The target was a DUF3718 domain-containing protein from Paraglaciecola. Its binding site consisted of an asparagine- and tyrosine-bearing loop and the helices around it.

Target sequence: MKKIIIGSIITAGILLTGSAQAKYIDKNTEANLVKICEAIKSNSRIRLNLAIEDSGITAKAVSKGLVCNGYDPVTFAIINKAQNTAKFMARKGNVDYEALLAKL

Starting antibody Fv: VH: QVQLVQSGAEVKKPGASVKVSCKGSGYTFDKDPIHWVRQAPGQRLEWIGEIIINIGLTKYNQKFKGRVTLTVDISASTAYMELSSLRSEDTAVYYCARGKFINSYGVYLDIWGQGTLVTVSS VL: DVVMTQSPLSLPVTPGEPASISCRSSQSLGVFSVGKSLNWYLQKPGQSPQLLIYGASNRASGVPDRFSGSGSGTDFTLKISRVEAEDVGVYYCMQNVQVPRTFGQGTKVEIK

The predicted pose of the binder on its target:
């Protein structure tokens, strides 16, 4: 019947990376992450929300994974005295912001 | 011009505590964090922790599990590291270092103190 | 903890010849991190460590251009294009992505 099974149509990563990668590079590029870090520093919730939306990364993933200058987003915001973006990122990461501040 | 000057060598017995000082000069002391790093004889550099001076926030290597305390006296431009319940394996040179930031690139340690030898022996 | 592994651990070189030091991390240093959070330090005999390279490839102030850094992800390299006698000492890589910050074992560069 069917005596030869084509093992994998995926012969090389080149085919999968050529077209799709060009369209989504900005989602995970350093430039998009820099924009999010700068928005956190700015203390503008509006700027931060736009930067996250433009990146294509969820706010929750940013809160859990983004590193700005060697720090998590909440710590980075606190260092820069950015109370509004600190609260925003703490909420997205399920961090008790008021409890964290009490320790300072 | 910019420098970190540390306190002198210490000899301690097991179970004691040591407090090493690190005085900064030639720059705005509270602008940049201070990191603490040690080096046991023949061993690699080991990060102990950091203090973000202007807000008093500390980060610790959990290896030291509550034995280390980082503090700062901003008016004296001096950071301190206290290590308690000393053991012989805590014998090392202890360094302070200034952390610098650049947007996009994280932390790096650009200025180091001269080191403080702490010897723990019976 | 992120484990940093250097090779070689000992590197005897003839003056004027190139040297290359490898540093590998146990996990990628660039998932959602801004920049390459990998630094290189030189500890000359009897001295404190000194910064050579930050952000994987940027030379610190006063560092000669014979030193260069490269790499990303898990694999990083420090190159010395022509080793001079003053370059002897132990070279360390360091990651600044996660707490605790961690160093490689060191690579001792010496003149043979």
């Amino acid at each position: 019947m069917k005596k030869i099974i084509i093992g994998s149509i995926i012969t090389a990563g080149i085919l999968l990376t050529g077209s799709a990668q060009a369209k989504y590079i900005d989602k995970n590029t350093e430039a998009n992450l820099v924009k999010i870090c700068e928005a956190i520093k700015s203390n503008s919730r509006i700027r931060l929300n736009l930067a996250i939306e433009d990146s294509g990364i969820t706010a929750k993933a940013v809160s859990k994974g983004l590193v700005c200058n060697g720090y998590d987003p909440v710590t980075f915001a606190i260092i820069n005295k950015a109370q509004n973006t600190a609260k925003f990122m703490a909420r997205k990461g399920n961090v008790d912001y008021e409890a964290l501040l009490a320790k300072l | 011009q910019v420098q970190l000057v540390q306190s002198g060598a210490e000899v301690k017995k097991p179970g004691a505590s040591v407090k090493v000082s690190c005085k900064g000069s030639g720059y705005t002391f509270d602008k940049d964090p201070i990191h603490w790093v040690r080096q046991a004889p023949g061993q690699r550099l080991e990060w102990i922790g950091e203090i973000i001076i202007n807000i008093g926030l500390t980060k610790y290597n959990q290896k030291f599990k509550g034995r280390v305390t980082l503090t700062v006296d901003i008016s004296a431009s001096t950071a301190y590291m206290e290590l308690s319940s000393l053991r012989s394996e805590d014998t090392a040179v202890y360094y302070c270092a200034r952390g610098k930031f650049i947007n996009s690139y994280g932390v790096y340690l650009d200025i180091w103190g001269q080191g403080t030898l702490v010897t723990v022996s019976s | 903890d992120v484990v940093m592994t250097q090779s070689p651990l000992s590197l005897p070189v003839t003056p004027g010849e190139p040297a290359s030091i490898s540093c590998r991390s146990s996990q990628s240093l660039g998932v959602f991190s801004v920049g390459k959070s990998l630094n290189w330090y030189l500890q000359k005999p009897g001295q404190s460590p000194q910064l050579l390279i930050y952000g994987a490839s940027n030379r610190a102030s006063g560092v000669p251009d014979r030193f260069s850094g490269s790499g990303s992800g898990t694999d990083f390299t420090l190159k010395i294009s022509r080793v001079e006698a003053e370059d002897v000492g132990v070279y360390y890589c360091m990651q600044n992505v996660q707490v605790p910050r961690t160093f490689g074992q060191g690579t001792k560069v010496e003149i043979k």

All structures and binding outcomes here came from computational prediction, and none was measured. Numbering is sequential along each chain rather than following an antibody scheme.

At the start, CDR-H2 lay against target Y71, I78 and I79, CDR-H3 met target N69 and Y71, and CDR-L1 made backbone hydrogen bonds with target V67. Each mutant was built from, and compared with, the best design so far, called the incumbent.

The first mutant combined heavy-chain N103R with light-chain R101Y, and predicted binding was far weaker. The CDR-H3 asparagine had only grazed target E38, K41 and N69, while the CDR-L3 arginine had hydrogen-bonded to the backbone of target G70. The mutant could not be placed reliably, leaving no new contacts to interpret.

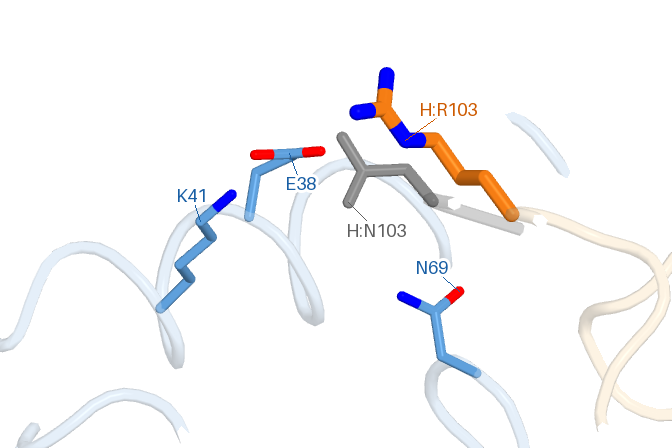
Heavy-chain N103R is shown near target E38, K41 and N69, with the old side chain gray, the new one orange and target residues blue. Only one of the repeated predictions is pictured each time, with dashes for its possible hydrogen bonds; the text follows the consensus of the predictions, so the two can differ.

Heavy-chain K59F with light-chain R101Q was also much less likely to bind, by the model. The CDR-H2 lysine had formed a salt bridge with target D72 and a hydrogen bond with T75, neither of which a phenyl ring can supply. With the arginine replaced too and no dependable pose, the two effects could not be separated.

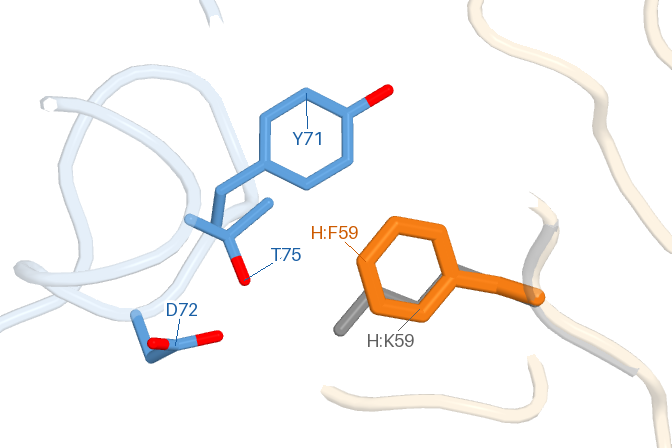
Heavy-chain K59F is shown near target Y71, D72 and T75, with the mutant laid onto the earlier pose.

Pairing heavy-chain N54V and S104R left predicted binding about the same. Position 54 went from brushing target I79 to having no consistent contact. Position 104 gained a hydrogen bond to target N69, but through its backbone, while heavy-chain F101 lost its packing there. The starting design remained the incumbent.

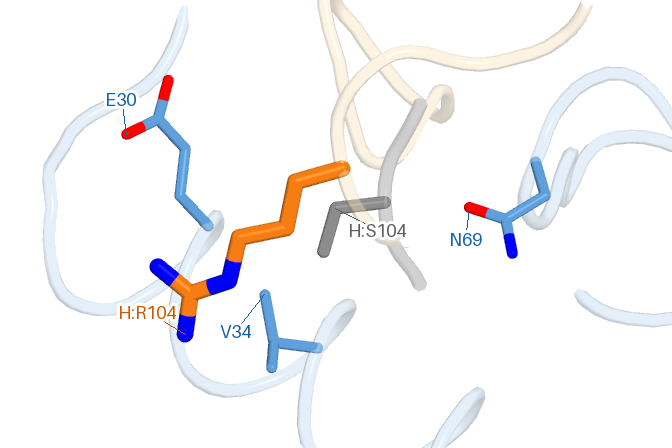
Heavy-chain S104R appears beside target E30, V34 and N69.

Heavy-chain I55V and Y105L, together with light-chain S37N and N96M, strengthened predicted binding. The pose shifted, and where the CDR-H3 tyrosine had made only glancing contact, leucine rested on target L33 and V34 and formed backbone hydrogen bonds with N69. Heavy-chain S104 gained a backbone bond to that asparagine too. The new valine loosened contact with target I78 and I79, and both light-chain replacements merely skimmed target V67 and G70. Leucine may have let CDR-H3 sit closer, though no swap was isolated. All four were carried forward.

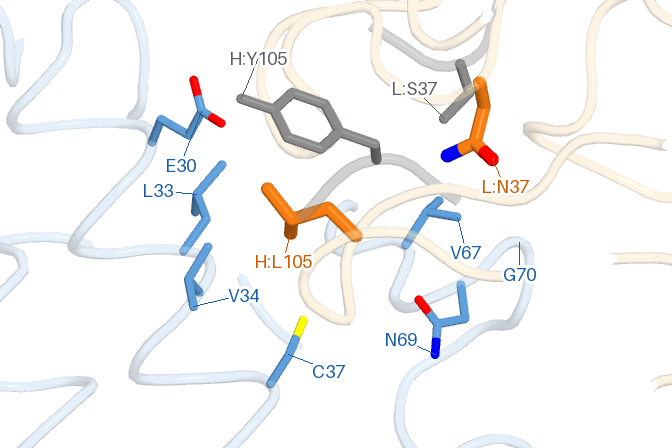
Heavy-chain Y105L and light-chain S37N are shown with target L33, V34, V67, N69 and G70, with the old binder laid onto the new pose.

Next came heavy-chain F101Y and L105V with light-chain S33M and M96N, which weakened predicted binding. In a shifted pose, valine kept neither the leucine's helix packing nor its backbone bonds, and heavy-chain S104 lost bonds to target E38 and N69. The tyrosine traded target Y71 for I79, the new methionine leaned on target V67, and light-chain position 96 stayed peripheral. A loosened CDR-H3 was a plausible cause, and the incumbent stood.

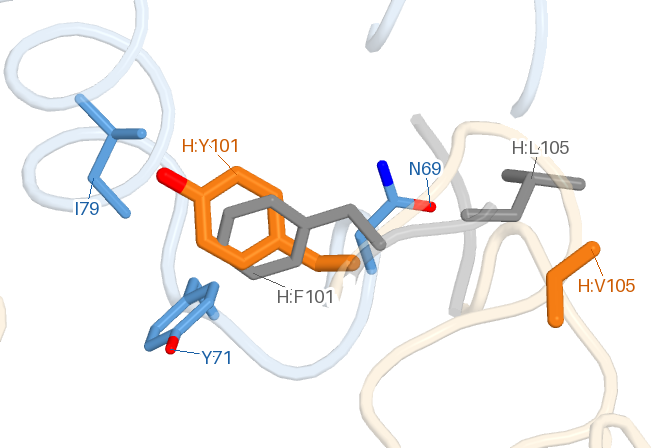
Heavy-chain L105V and F101Y are shown with target N69, Y71 and I79, with the old binder laid onto the new pose.

With heavy-chain I52K and L57V, the model rated binding less likely. The CDR-H2 isoleucine had spanned target Y71 and I79, whereas lysine kept only I79, and heavy-chain F101 also came off target Y71. Position 57 exchanged target T75 for I79 while retaining target L104. A charge may have suited this largely nonpolar patch poorly, and neither swap was kept.

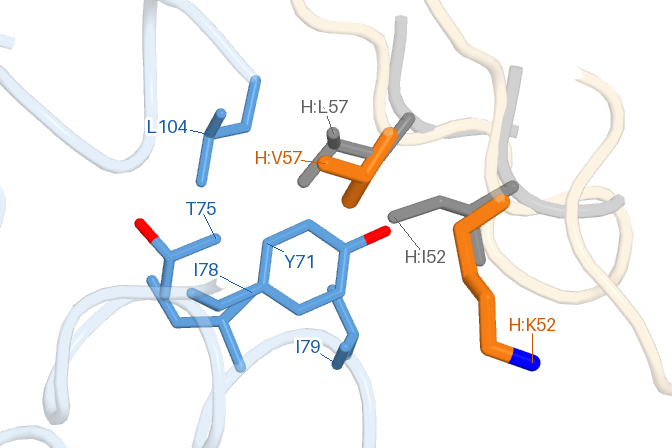
Heavy-chain L57V and I52K appear with target Y71, T75, I78, I79 and L104.

Heavy-chain G106H plus light-chain V31F gave stronger predicted binding. The CDR-L1 valine had scarcely reached target L33, but phenylalanine settled among target L33, I57, A61, V62, G65 and L66, a hydrophobic surface well suited to a ring. The histidine added a hydrogen bond to target E30. Either swap could have contributed, and this mutant became the incumbent.

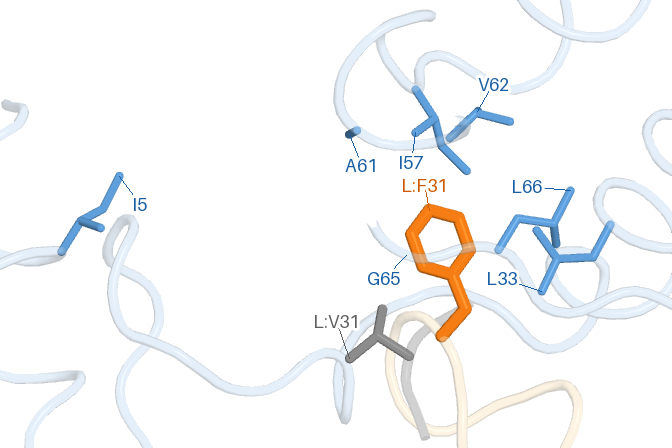
Light-chain V31F is shown among target L33, I57, A61, V62, G65 and L66.

Heavy-chain H106N and light-chain F32I made no appreciable difference to predicted binding. Isoleucine lay against target I57 as phenylalanine had, suggesting that this contact needed no ring. Heavy-chain position 106 exchanged its bond to target E30 for a backbone bond to target N69. The incumbent was retained.

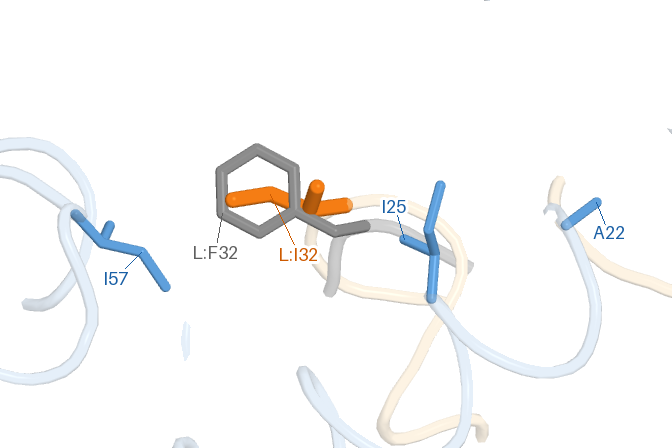
Light-chain F32I appears beside target A22, I25 and I57.

A mutant carrying heavy-chain I52V and L105Y with light-chain V34T and R101F was less likely to bind, by the model. The heavy-chain replacements preserved their contacts, and the tyrosine even added target L33 and C37. However, the more polar threonine gave up packing against target T29, E30 and L33, and phenylalanine could not hydrogen-bond to target G70. Heavy-chain N54 and S104 also lost bonds to the target backbone. These losses probably outweighed the added packing, and nothing was kept.

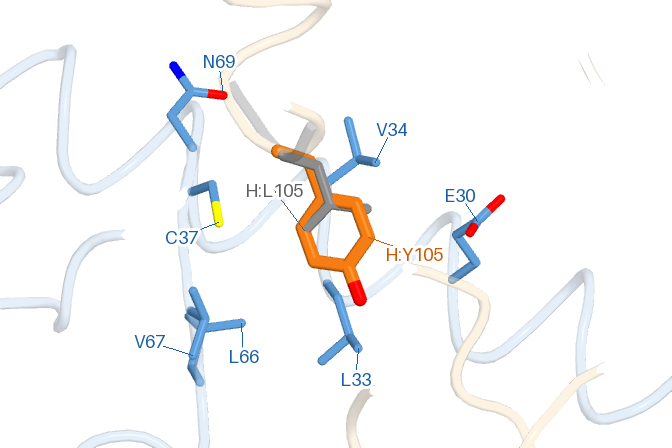
Heavy-chain L105Y is shown with target E30, L33, V34, C37 and N69.

After light-chain F32Y and R101G, predicted binding was much weaker. The tyrosine left target I57 and only brushed A61, while glycine had no side chain to reach target G70. Heavy-chain N54 again lost its bond to the backbone of target I79. The repeated declines suggested that the arginine mattered, and the incumbent stayed.

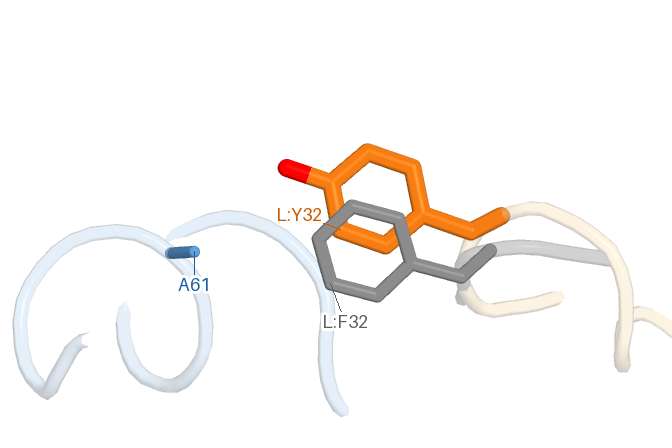
Light-chain F32Y is shown near target A61, with the old binder laid onto the new pose.

Heavy-chain L105M with light-chain R101L sharply weakened predicted binding. Methionine still touched target E30 and V34, but the pose moved and its backbone bonds to target N69 were absent. The light-chain leucine made no lasting contact in place of the bond to target G70. Nonpolar contact alone apparently could not replace those hydrogen bonds, and the pair was dropped.

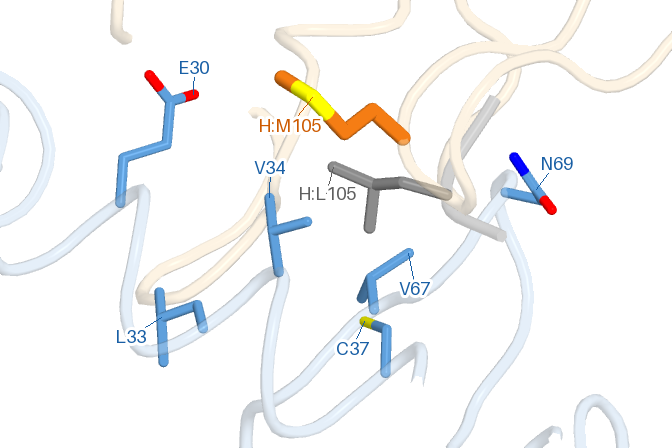
Heavy-chain L105M appears with target E30, L33, V34, C37 and N69.

Heavy-chain I102L and H106G lowered the modelled likelihood of binding. Both new residues made backbone bonds to target N69, but the histidine's bond to target E30 disappeared. Heavy-chain S104 also came off target C37, and light-chain V34 off target T29. Reduced contact with that helix, or glycine's flexibility, might explain the result. The incumbent was unchanged.

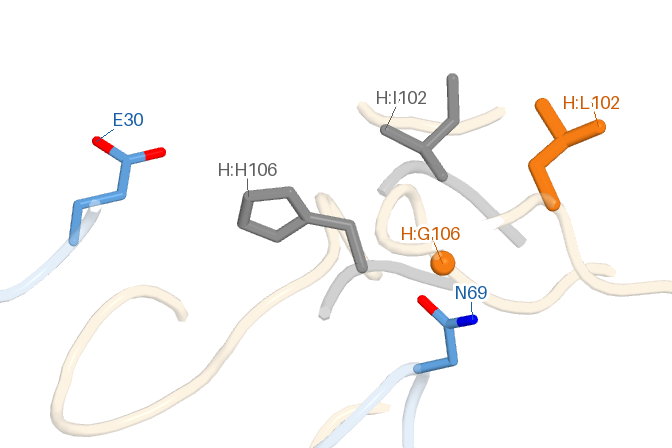
Heavy-chain H106G and I102L are shown beside target E30 and N69.

Combining heavy-chain L105P and H106G with light-chain F31E and M96L made binding far less likely, by the model. Proline, which has no backbone NH, lost the leucine's bonds to target N69 as the pose shifted, although the glycine made one. Charged glutamate abandoned the hydrophobic patch that phenylalanine had covered, and light-chain position 96 remained marginal. Several swaps could have shared the blame, and none was kept.

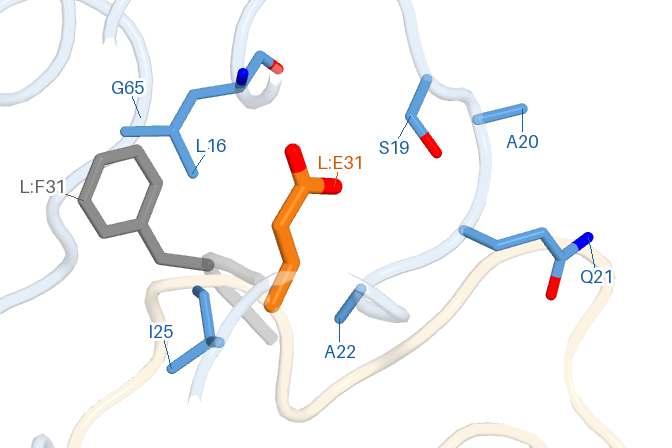
Light-chain F31E is shown with target L16, S19, A20, Q21, A22, I25 and G65.

With heavy-chain N103G and light-chain F31A, predicted binding held roughly level. Alanine lost all of the ring's packing, and the CDR-H3 swap gave up contact with target V34. However, heavy-chain G103, S104 and H106 gained backbone bonds to target N69, and light-chain F32 picked up target L33. These gains may have compensated, or the ring mattered less than its contacts implied. The incumbent stayed in place.

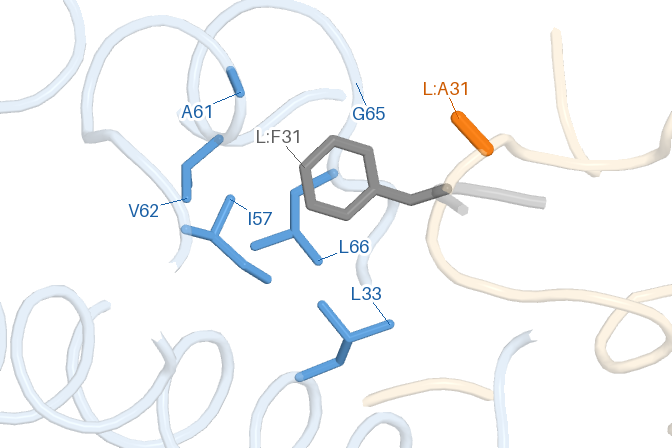
Light-chain F31A appears among target L33, I57, A61, V62, G65 and L66.

The single swap heavy-chain V107Q made predicted binding stronger. Valine had simply rested against target N69. Glutamine kept that contact and added hydrogen bonds to the backbone of target N69 and to Y71, although heavy-chain H106 switched from target E30 to a backbone bond with N69. The longer, polar side chain apparently satisfied groups that valine could not. This mutant took over as the incumbent.

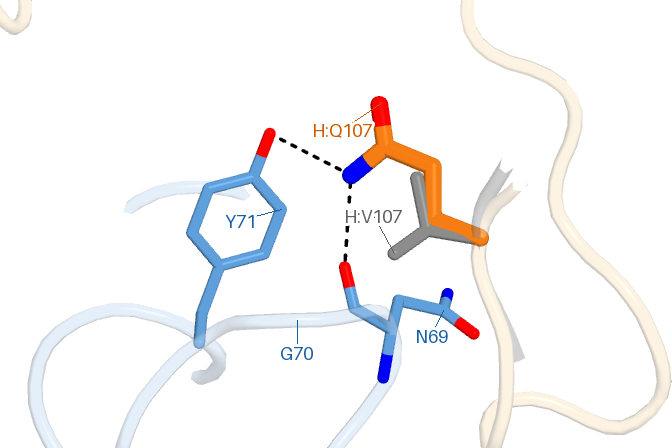
Heavy-chain V107Q is shown beside target N69, G70 and Y71.

Heavy-chain F101W, also on its own, weakened predicted binding. Phenylalanine had touched both target N69 and Y71, while tryptophan retained only N69. The larger ring presumably fitted less well, even though heavy-chain H106 regained its bond to target E30. Phenylalanine was kept.

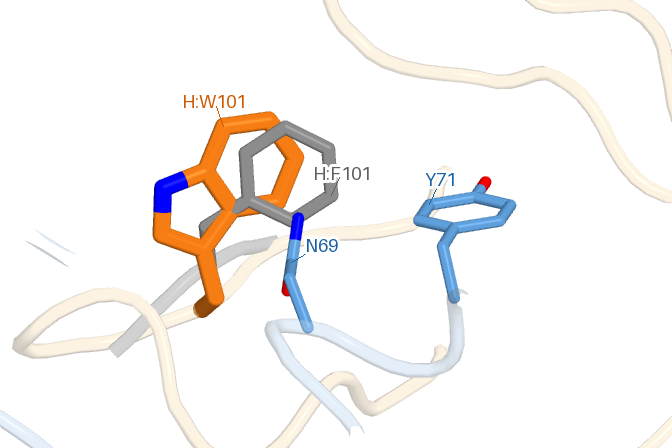
Heavy-chain F101W appears next to target N69 and Y71.

For heavy-chain E50D with light-chain G35L, the model judged binding less likely. The shorter aspartate kept the hydrogen bond to target Y71 but lost its packing there. Leucine added contact with target L33 and V67, while heavy-chain V55 came off target I79. Looser CDR-H2 packing may have outweighed the CDR-L1 gain, and neither swap was retained.

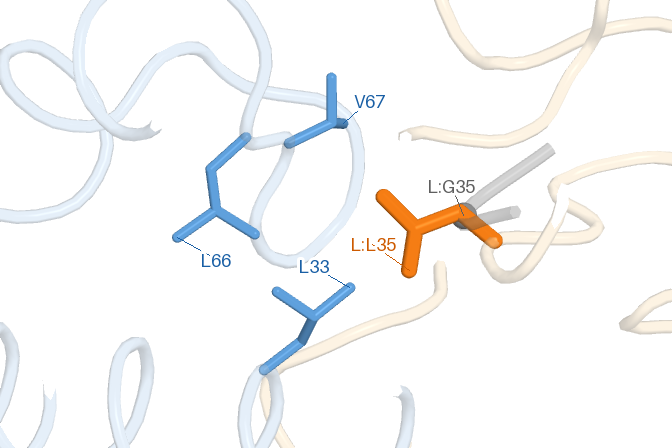
Light-chain G35L is shown with target L33, L66 and V67.

Heavy-chain L105P and H106G, this time as a pair, gave far weaker predicted binding. The pose shifted, both positions lost their backbone bonds to target N69, and proline held no stable contact. Heavy-chain S104 also let go of target E38. Since the glycine swap had earlier accompanied a smaller decline, proline probably added to the damage by distorting CDR-H3. The incumbent stood.

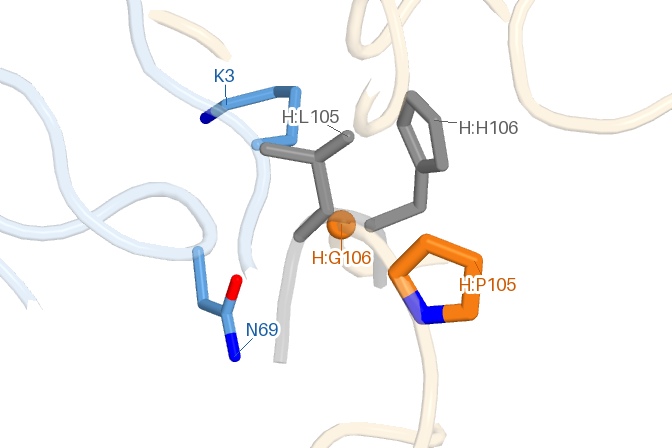
Heavy-chain L105P and H106G are shown near target K3 and N69, with the old binder laid onto the new pose.

The best design overall carried heavy-chain I55V, Y105L, G106H and V107Q with light-chain V31F, S37N and N96M. Its predicted binding was far stronger than the starting design's, and its interface was modelled with confidence.

Final Fv: VH: QVQLVQSGAEVKKPGASVKVSCKGSGYTFDKDPIHWVRQAPGQRLEWIGEIIINVGLTKYNQKFKGRVTLTVDISASTAYMELSSLRSEDTAVYYCARGKFINSLHQYLDIWGQGTLVTVSS VL: DVVMTQSPLSLPVTPGEPASISCRSSQSLGFFSVGKNLNWYLQKPGQSPQLLIYGASNRASGVPDRFSGSGSGTDFTLKISRVEAEDVGVYYCMQMVQVPRTFGQGTKVEIK

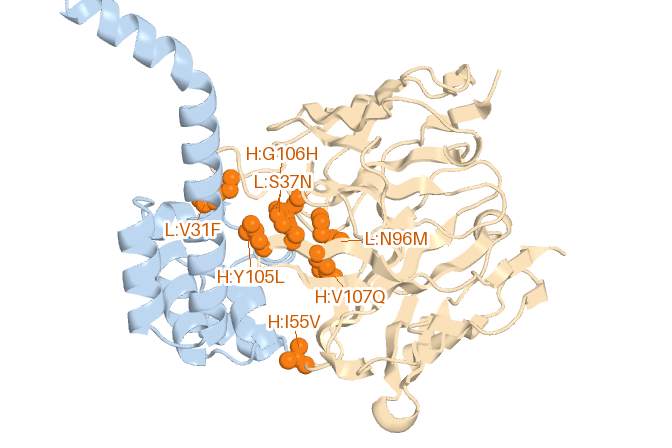
The whole final complex is shown with the target pale blue, the binder pale orange and side chains that differ from the start as orange spheres.

Above all, the predictions favored a CDR-H3 whose backbone hydrogen-bonded to target N69 through heavy-chain positions 104 to 106. That arrangement went with leucine at heavy-chain 105 against the neighboring helix and glutamine at 107 bonding to target N69 and Y71. Around target Y71, they favored the reach of heavy-chain E50, a nonpolar side chain like heavy-chain I52, and phenylalanine over tryptophan at heavy-chain 101.

On the light chain, they favored nonpolar residues at 31, 32 and 34, with some latitude in size, and arginine at 101 to reach the backbone of target G70. Every mutant lacking that arginine had weaker predicted binding, although it was never swapped alone. The other things to avoid, likewise inferred from combined swaps, were proline at heavy-chain 105, glycine at heavy-chain 106, and charged side chains at heavy-chain 52 or light-chain 31.